An aspartate in a glycine-rich loop lies at the heart of this site on a 4-vinyl reductase (4VR) domain-containing protein from Myxococcota. The binder is an antibody Fv. Its structures and binding effects all come from calculation, with nothing measured.

Target: MATGAAEVGKVKGSAVTSRVRYIREHADEAVYQSIKEQLAPAHRALLDTGILPHAWVPFELFVDLNVNADAVLGTGDLSLCREMGRFGATVTLPTLYRIFLRLGSVGFILRKASRLWSVHYDSGALEVEMGDHRARLTIRDLDTPHPAHCLSVTGWAEGAGSLTGAKMDRAEETRCRTRGDPACQIEVAWRD

Starting design: VH: EVQLQQSGPDLVKPGASVKISCKTSGYTFTVGGMHWVKQSHGKSLEWIGGINIYLNKASYNQKFKDKATMTVDKSSSTGYMELRSLTSEDSAVYYCTRLTVDGYSGDISFYWGQGTLVTVSS VL: DIQMTQTTSSLSASLGDRVTITCSASQGNPYFVNWYQQKPDGTVKLLIYYVSSLQSGVPSRFSGSGSGTDYSLTISNLEPEDIATYYCQQIKNGRLTFGGGTKLEIK

The two are predicted to dock like this:
Amino acid sequence: MATGAAEVGKVKGSAVTSRVRYIREHADEAVYQSIKEQLAPAHRALLDTGILPHAWVPFELFVDLNVNADAVLGTGDLSLCREMGRFGATVTLPTLYRIFLRLGSVGFILRKASRLWSVHYDSGALEVEMGDHRARLTIRDLDTPHPAHCLSVTGWAEGAGSLTGAKMDRAEETRCRTRGDPACQIEVAWRD
Amino acid sequence: EVQLQQSGPDLVKPGASVKISCKTSGYTFTVGGMHWVKQSHGKSLEWIGGINIYLNKASYNQKFKDKATMTVDKSSSTGYMELRSLTSEDSAVYYCTRLTVDGYSGDISFYWGQGTLVTVSS
Amino acid sequence: DIQMTQTTSSLSASLGDRVTITCSASQGNPYFVNWYQQKPDGTVKLLIYYVSSLQSGVPSRFSGSGSGTDYSLTISNLEPEDIATYYCQQIKNGRLTFGGGTKLEIK
Repeated sequence: MATGAAEVGKVKGSAVTSRVRYIREHADEAVYQSIKEQLAPAHRALLDTGILPHAWVPFELFVDLNVNADAVLGTGDLSLCREMGRFGATVTLPTLYRIFLRLGSVGFILRKASRLWSVHYDSGALEVEMGDHRARLTIRDLDTPHPAHCLSVTGWAEGAGSLTGAKMDRAEETRCRTRGDPACQIEVAWRD
Repeated sequence: EVQLQQSGPDLVKPGASVKISCKTSGYTFTVGGMHWVKQSHGKSLEWIGGINIYLNKASYNQKFKDKATMTVDKSSSTGYMELRSLTSEDSAVYYCTRLTVDGYSGDISFYWGQGTLVTVSS
Repeated sequence: DIQMTQTTSSLSASLGDRVTITCSASQGNPYFVNWYQQKPDGTVKLLIYYVSSLQSGVPSRFSGSGSGTDYSLTISNLEPEDIATYYCQQIKNGRLTFGGGTKLEIK
């Protein structure tokens, strides 16, 4: 028990393993090893020992992996983080919620993710405000926000919505704590 | 420390071509992209294009797609930009810049080369 | 591509002043806006990345802010070494555009 030590934010291991899966499926093992070599030594060590999807891992590992994957496979502006977030929705939601996808709306899926936020993050909350074929997602009080994560959640929202069969016309971060706003906000809009 | 070393200044005739080099040291060459920027005397910075080094995939500003060609040589950690069919409007300083990732913080940065002066005169 | 506009091309201010340089995007929500300082000798230095994050080694008197289409760079206590031209730059999908620059002079 360390007095004065700050708690490091945590994320569910599945957030990390879905990104490793993305890298391996959209490139190869050599690319994954190259990305690992760019990570902080502690993060590389965690990946080498194996990440269990249900375990808690440092949020900074998630950031480090996403940023370096974008640097190698993307355009260096974190846009790959959005695509990897969209992929993450497609690999996690169909496995757990297959029946709900056939019966659900975009609003239903987003509200479900909001209720399950604490299953995946040890801080913060996801709030969903619904409108007519639109929603505003607000991430509040996350310990250490990062643009890579903000774009990943944006992509996730787009992917989750698309699994219902909807055409996602907009998925866009409009406010961000990393830019000095009081919360991170993502606007989505769709057509059935 | 990350350093970008560009080739020296060139004096060239109209109609010719020039190829500018940009060598990276102190950083893994294939991680992060390389971008090229033009600055005519007394003018603003103009983006020419960027290249993903690992994938060898370039994207150009539409204004320059028929003027510039970017390539990379992974074995020498060097990027190149060739300008063709030179006119006096191509006289400028050309910069390479690299987007890099700090492996400890996960933060990005942009490092800039010293610039290469190209002068097109008859 | 998103165009970046700095409507003020030249600005004069006194030492110690608080100076704000603005930049407008033609479309909302570039992924990031960066700010660069170009000294008279041509040297270009990143000051601010991700809209508001201060680059290592840059004095804390520099700050950035903005969202949507409107962005700014603020120098809270102008010093002689701040004589330079300042550029905003956006990046989205690996494509960069720069503002026209704001030349800062000290009276």

Binder residues are marked VH or VL and numbered sequentially along each chain; unmarked residues are the target's. That aspartate is Asp77, and each mutant is built from and compared with the working design, the best so far.

## Mutant 1

With VH Asn52 to His, VL Tyr31 to Asn and VL Gly94 to Ser, is predicted binding tightened or loosened? Loosened, greatly.

VH Asn52 in CDR-H2 hydrogen-bonds to the Val72 and Gly74 backbone, VL Tyr31 rests on Ser79 and Leu151, and the VL Gly94 backbone bonds to Asp77. All three contacts are at risk, but without a reliable pose the cause stays open.

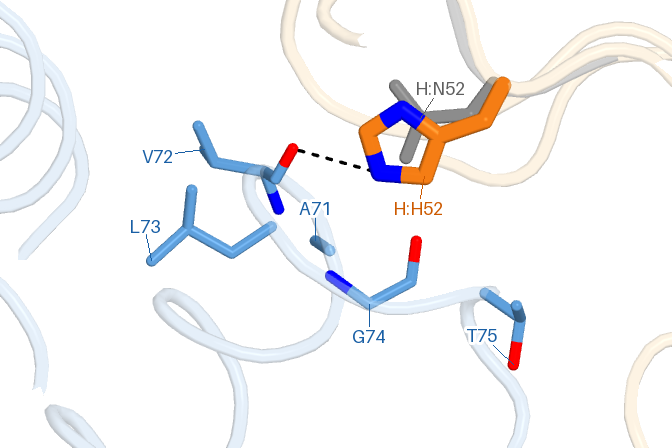
VH Asn52 to His near Val72 and Gly74, with the old side chain gray, the new orange and the target blue. Here and below, any dashes link polar atoms that lie close in one sampled model; the discussion ignores those that don't recur across predictions.

## Mutant 2

Do VL Asn29 to Trp and VL Ser52 to Phe leave modelled binding better or worse? Neither; it looks about equal.

The tryptophan trades a hydrogen bond with Glu172 for one to the Glu173 backbone and lies against Thr174, Arg175 and Arg179. The phenylalanine covers Arg177 through Gly180, a stretch the serine only grazed. Extra aromatic contact on this polar patch seems to buy little.

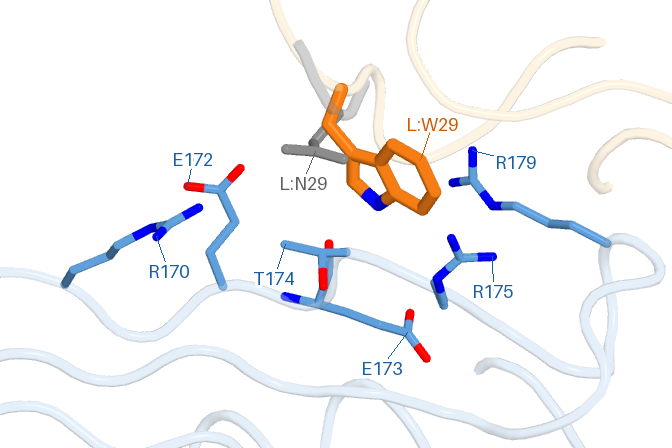
VL Asn29 to Trp near Glu172, Glu173 and Arg179.

## Mutant 3

Is VH Asn52 to Lys with VH Tyr54 to His a predicted improvement? No, it is a long step backward.

VH Tyr54 lies on the helical residues Val31 and Val72. No trustworthy pose emerges, but a long, charged lysine is plausibly a poor replacement for a short amide that bonds to backbone.

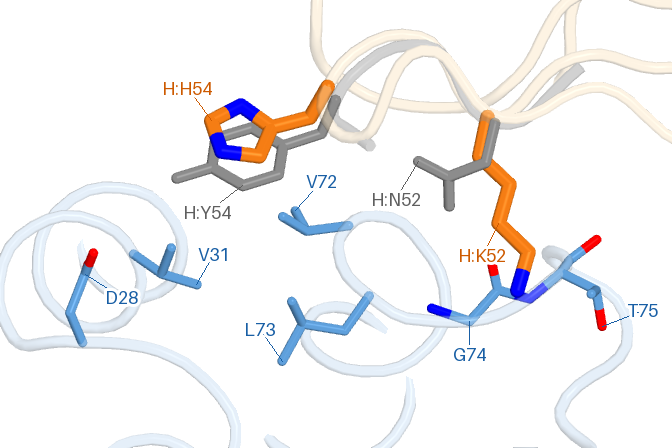
VH Asn52 to Lys and VH Tyr54 to His, laid onto the earlier pose near Val31, Val72 and Gly74.

## Mutant 4

Do VH Leu99 to Phe, VL Phe32 to Ile and VL Gly94 to Arg improve predicted binding? No, they make it worse.

All three positions meet the central loop: VH Leu99 at Gly76, VL Phe32 at Asp77 and Leu78, and VL Gly94 at Asp77. An arginine near an aspartate sounds attractive, but the pose is too uncertain to show any pairing.

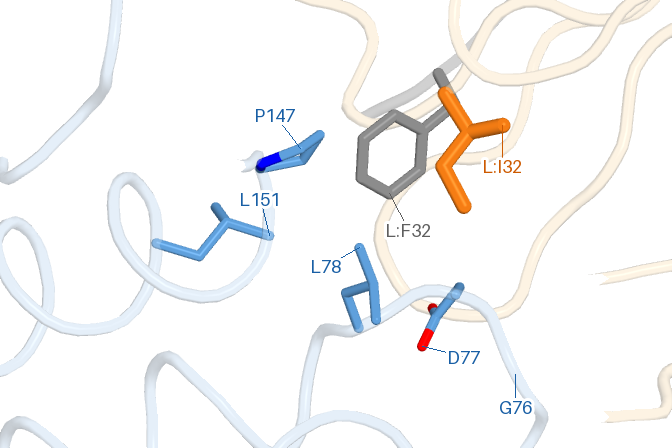
VL Phe32 to Ile near Asp77, Leu78 and Pro147.

## Mutant 5

With VH Thr28 to Val and VL Lys92 to Ile, does modelled binding tighten or loosen? It loosens sharply.

The threonine only brushes Gln38, and the lysine Asp77. Both substitutions remove polar groups, and the mutant has no dependable pose. Such faint contacts do not explain so large a loss.

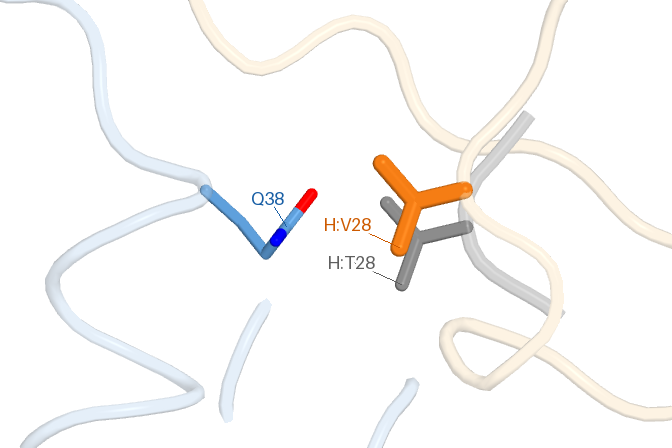
VH Thr28 to Val near Gln38.

## Mutant 6

Tell me whether VH Gly33 to Pro with VH Tyr54 to His is expected to bind better or worse. Far better.

The glycine has no steady contact, whereas the proline sits against Thr75 and may stiffen CDR-H1. The histidine keeps Val72 but gives up Val31. Credit cannot be divided, though histidine's acceptability here points to the lysine as mutant 3's likelier problem. This becomes the working design.

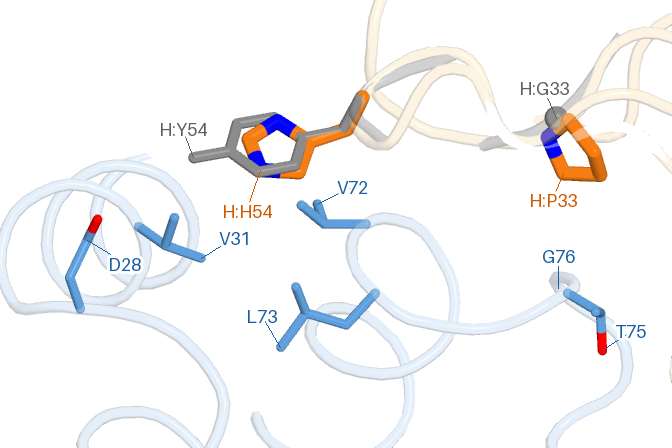
VH Gly33 to Pro and VH Tyr54 to His near Val31, Val72 and Thr75.

## Mutant 7

Is the mutant with VH Asp107 to Tyr, VH Ile108 to Leu and VL Tyr31 to Leu an improvement? Yes, a predicted improvement.

VH Leu108 in CDR-H3 reaches Asp77 and Leu78, where isoleucine made no lasting contact. VH position 107 has no steady partner before or after, and VL Leu31 keeps Leu151 while releasing Ser79. VH Pro33 gains Gly76 and VH Leu99 gains Asp77, although VL Phe32 loses Pro147. A closer fit around the loop may explain the gain. All three substitutions join the working design.

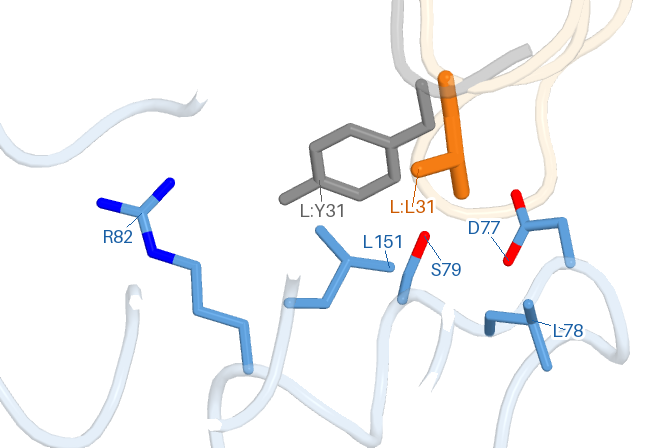
VL Tyr31 to Leu near Ser79 and Leu151.

## Mutant 8

Do VH Thr28 to Leu, VH Leu99 to Tyr and VL Val51 to Asp improve computed binding? No, they weaken it.

The tyrosine adds a hydrogen bond to the Thr75 backbone, and the aspartate a salt bridge with Arg179. However, VH Leu28 hardly reaches Gln38, VH Pro33 loses Gly76 and VH Leu108 loses Leu78. The new polar bonds apparently fail to repay the disturbed packing.

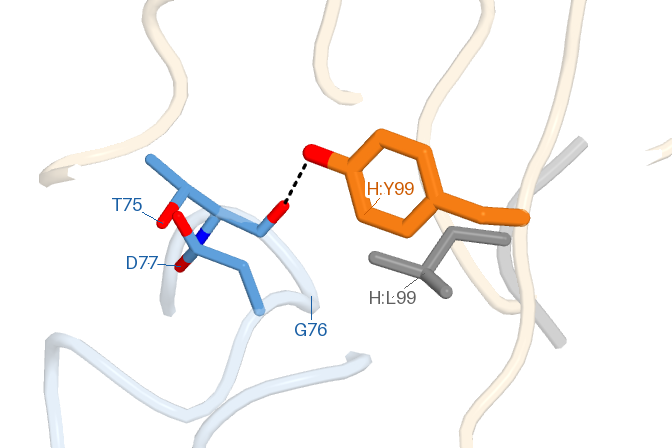
VH Leu99 to Tyr near Thr75, Gly76 and Asp77.

## Mutant 9

With VH Leu108 to Val and VL Tyr50 to Asp, is predicted binding tightened or loosened? Much loosened.

The shorter valine lets go of Asp77 and Leu78. In CDR-L2, the aspartate abandons Pro147 for a salt bridge with Arg179, and VL Asn93 loses its bonds to Ser79. An ion pair may be poor compensation for an aromatic ring against proline.

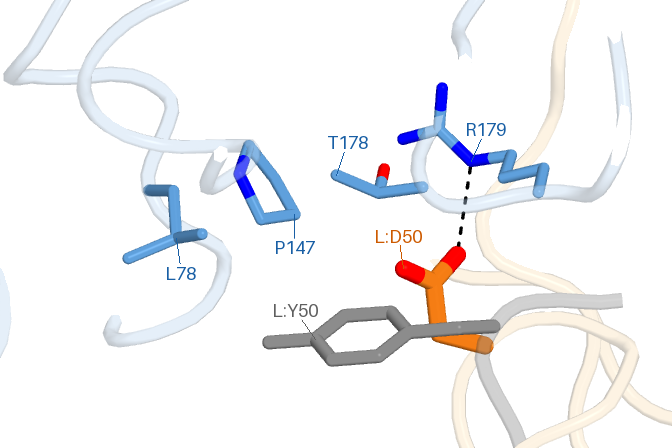
VL Tyr50 to Asp near Pro147 and Arg179.

## Mutant 10

Do VH Thr30 to His, VH Gly32 to Ala and VL Tyr50 to Ile leave expected binding better or worse? Worse.

The histidine bonds to Ser34, where threonine only skimmed Ala71. The alanine preserves the backbone bond to Ala71, and the isoleucine still touches Pro147. VL Asn93 again loses Ser79, but the contacts give no clear cause.

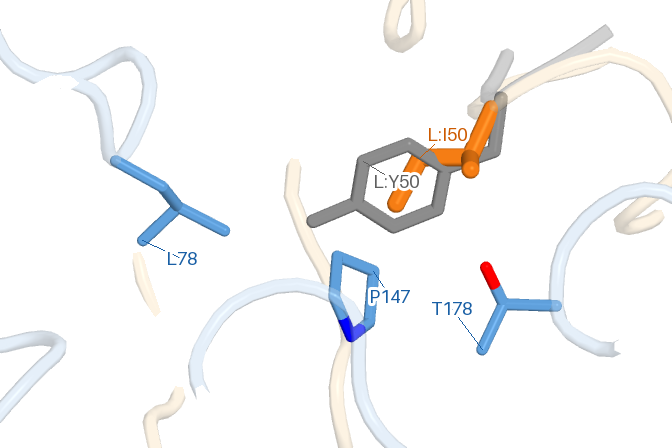
VL Tyr50 to Ile near Leu78 and Pro147.

## Mutant 11

Is the mutant with VH Leu55 to Met, VL Ile91 to Trp and VL Gly94 to Asp an improvement? No, it is a predicted step backward.

Methionine keeps the Leu73 contact, and tryptophan spreads from Asp77 onto Gly76. The aspartate touches Thr75 but forfeits glycine's backbone bonds to Thr75 and Asp77, while VH Pro33 comes off the loop. Crowding and like charges are both plausible causes.

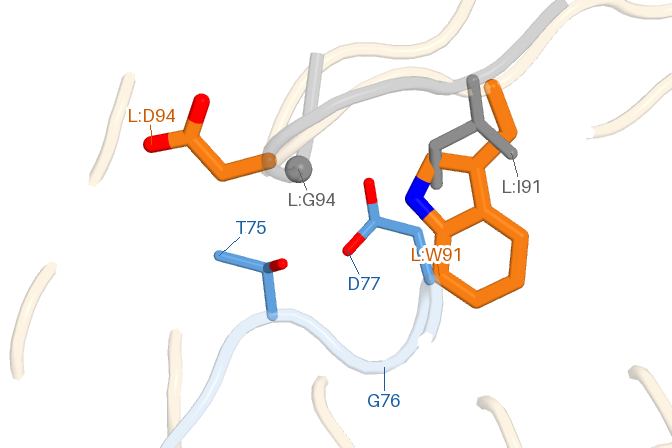
VL Ile91 to Trp and VL Gly94 to Asp near Thr75, Gly76 and Asp77.

## Mutant 12

Do VH Gly32 to Phe, VH Leu108 to Tyr and VL Ser52 to Leu improve modelled binding? No, it declines.

The tyrosine hydrogen-bonds to Asp70 and the Val67 and Ala71 backbone. Yet the phenylalanine and leucine exchange hydrogen bonds, to Ala71 and Arg179 respectively, for packing, and VH Pro33 leaves Thr75 and Gly76. The added bulk may displace CDR-H1.

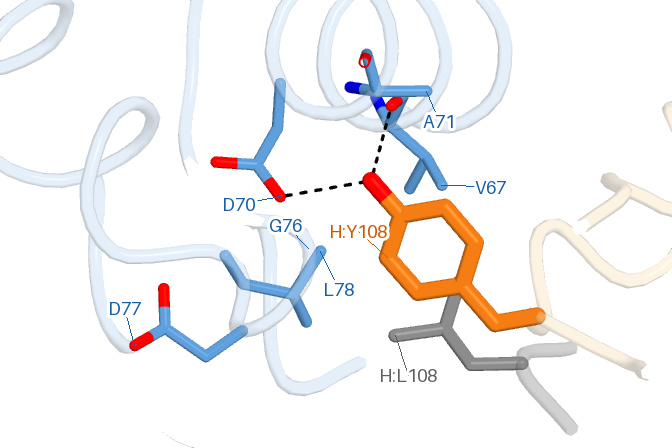
VH Leu108 to Tyr near Val67, Asp70 and Ala71.

## Mutant 13

With VH Asn52 to Glu, VL Tyr50 to Asp and VL Asn93 to Tyr, does computed binding tighten or loosen? It loosens badly.

These replace the residues holding the Val72 and Gly74 backbone, Pro147, and Asp77 and Ser79. No credible pose remains to apportion blame, though glutamate cannot donate hydrogen bonds as asparagine does.

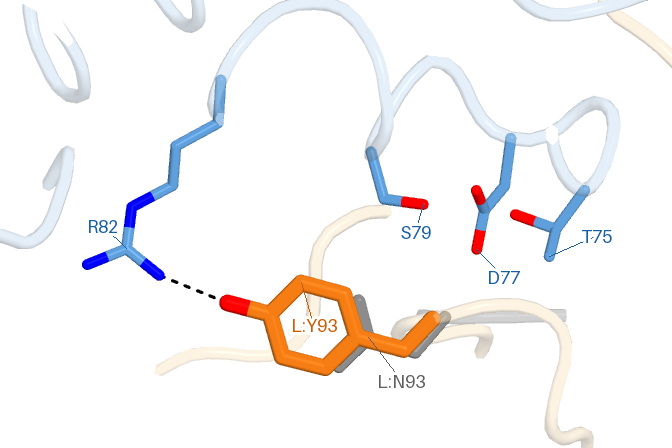
VL Asn93 to Tyr near Asp77 and Ser79.

## Mutant 14

Tell me whether VH Leu99 to Ile with VH Leu108 to Thr is predicted to bind better or worse. Neither; the two designs look level.

Isoleucine keeps Gly76 but loses Asp77, and threonine merely grazes Val67 and Gly76. VL Asn93 releases Ser79, while VH Tyr107 gains His146 and VL Phe32 regains Pro147. The VH Leu108 and Ser79 contacts thus seem replaceable, which casts suspicion on VL Tyr50 to Asp in mutant 9. The working design stays.

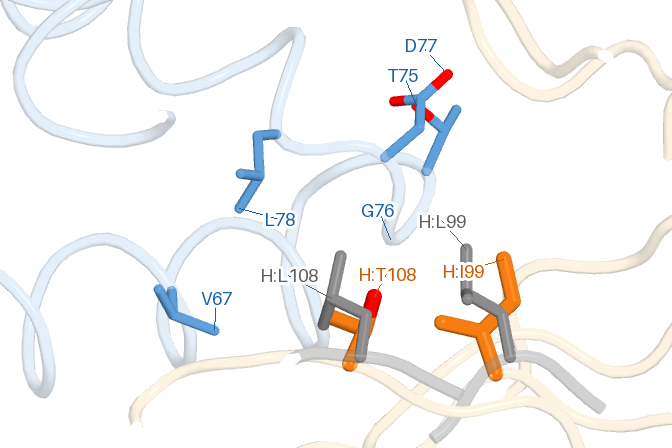
VH Leu99 to Ile and VH Leu108 to Thr near Gly76, Asp77 and Leu78.

## Mutant 15

Is VL Tyr50 to Ala with VL Ile91 to Val a computed improvement? No, it is a setback.

Alanine gives up Pro147 and scarcely touches Thr178 and Arg179, while valine stays on Asp77. VL Phe32 picks up Pro147, but VH Leu99 loses Asp77. Shrinking both side chains probably leaves the interface underfilled.

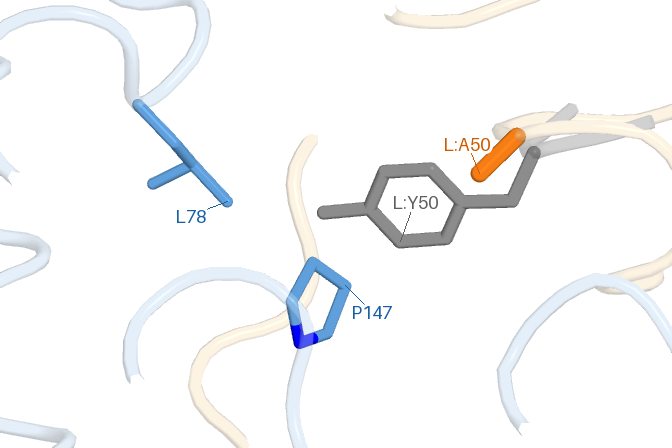
VL Tyr50 to Ala near Leu78 and Pro147.

## Mutant 16

Do VH Gly103 to Asp, VL Asn93 to Ile and VL Gly94 to Ala improve predicted binding? No, they make it far worse.

VH Gly103 lies lightly against Gln38, Ala40 and Asp64, so aspartate could meet a like charge. The VL pair in CDR-L3 grips Thr75, Asp77 and Ser79, largely through backbone, and may need glycine's flexibility. Without a settled pose, both ideas are conjecture.

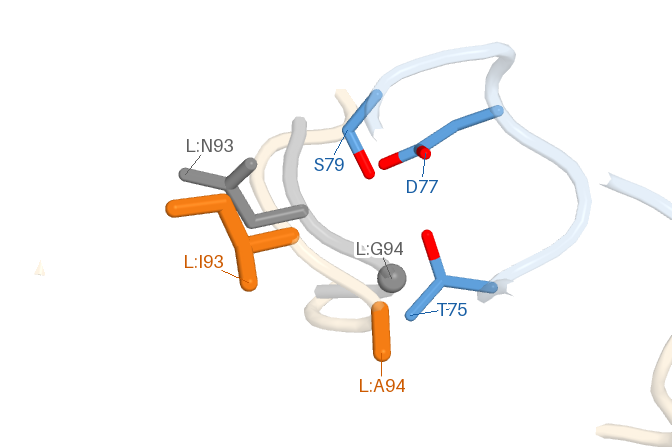
VL Asn93 to Ile and VL Gly94 to Ala near Thr75, Asp77 and Ser79.

## Mutant 17

With VH Val101 to Glu, VH Leu108 to Ile and VL Gly94 to Tyr, is expected binding tightened or loosened? Loosened, by a wide margin.

Glutamate puts a charge where valine meets the nonpolar Val67, isoleucine reverses an earlier substitution beside Leu78, and tyrosine adds bulk where glycine bonds to the loop. The pose is unresolved, so none can be singled out.

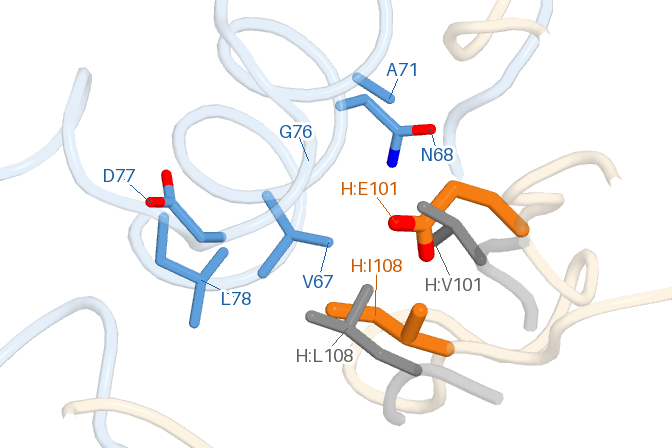
VH Val101 to Glu and VH Leu108 to Ile near Val67, Asp77 and Leu78.

## What the target wants

The best design is mutant 7, predicted to bind far better than the start, with a confidently modelled interface. It carries VH Pro33, VH His54, VH Tyr107, VH Leu108 and VL Leu31.

Final design: VH: EVQLQQSGPDLVKPGASVKISCKTSGYTFTVGPMHWVKQSHGKSLEWIGGINIHLNKASYNQKFKDKATMTVDKSSSTGYMELRSLTSEDSAVYYCTRLTVDGYSGYLSFYWGQGTLVTVSS VL: DIQMTQTTSSLSASLGDRVTITCSASQGNPLFVNWYQQKPDGTVKLLIYYVSSLQSGVPSRFSGSGSGTDYSLTISNLEPEDIATYYCQQIKNGRLTFGGGTKLEIK

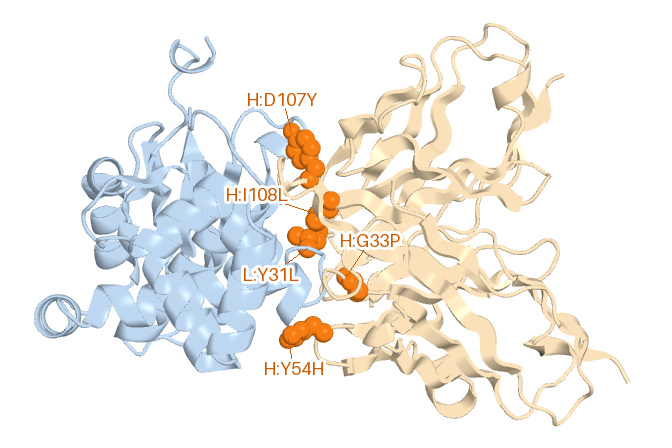
The whole final complex, target pale blue and binder pale orange, with changed side chains as orange spheres.

The predictions favor enclosing the Gly74 to Leu78 loop with backbone hydrogen bonds and moderately sized nonpolar side chains. That means a short amide at VH 52, asparagine and glycine at VL 93 and 94, proline at VH 33, and leucine or isoleucine at VH 99 and VL 91. Leucine suits VH 108, though threonine is tolerated alongside VH Ile99. On the flanks, they favor VH Gly32 against Ala71, VH Val101 against Val67 and VL Tyr50 against Pro147.

Every mutant replacing VH Asn52, VH Gly32, VL Tyr50 or VL Gly94 is predicted to bind worse, though always in company with other substitutions. The predictions also discourage new aromatic bulk against the central loop, and salt bridges to Arg179 bought at the cost of packing.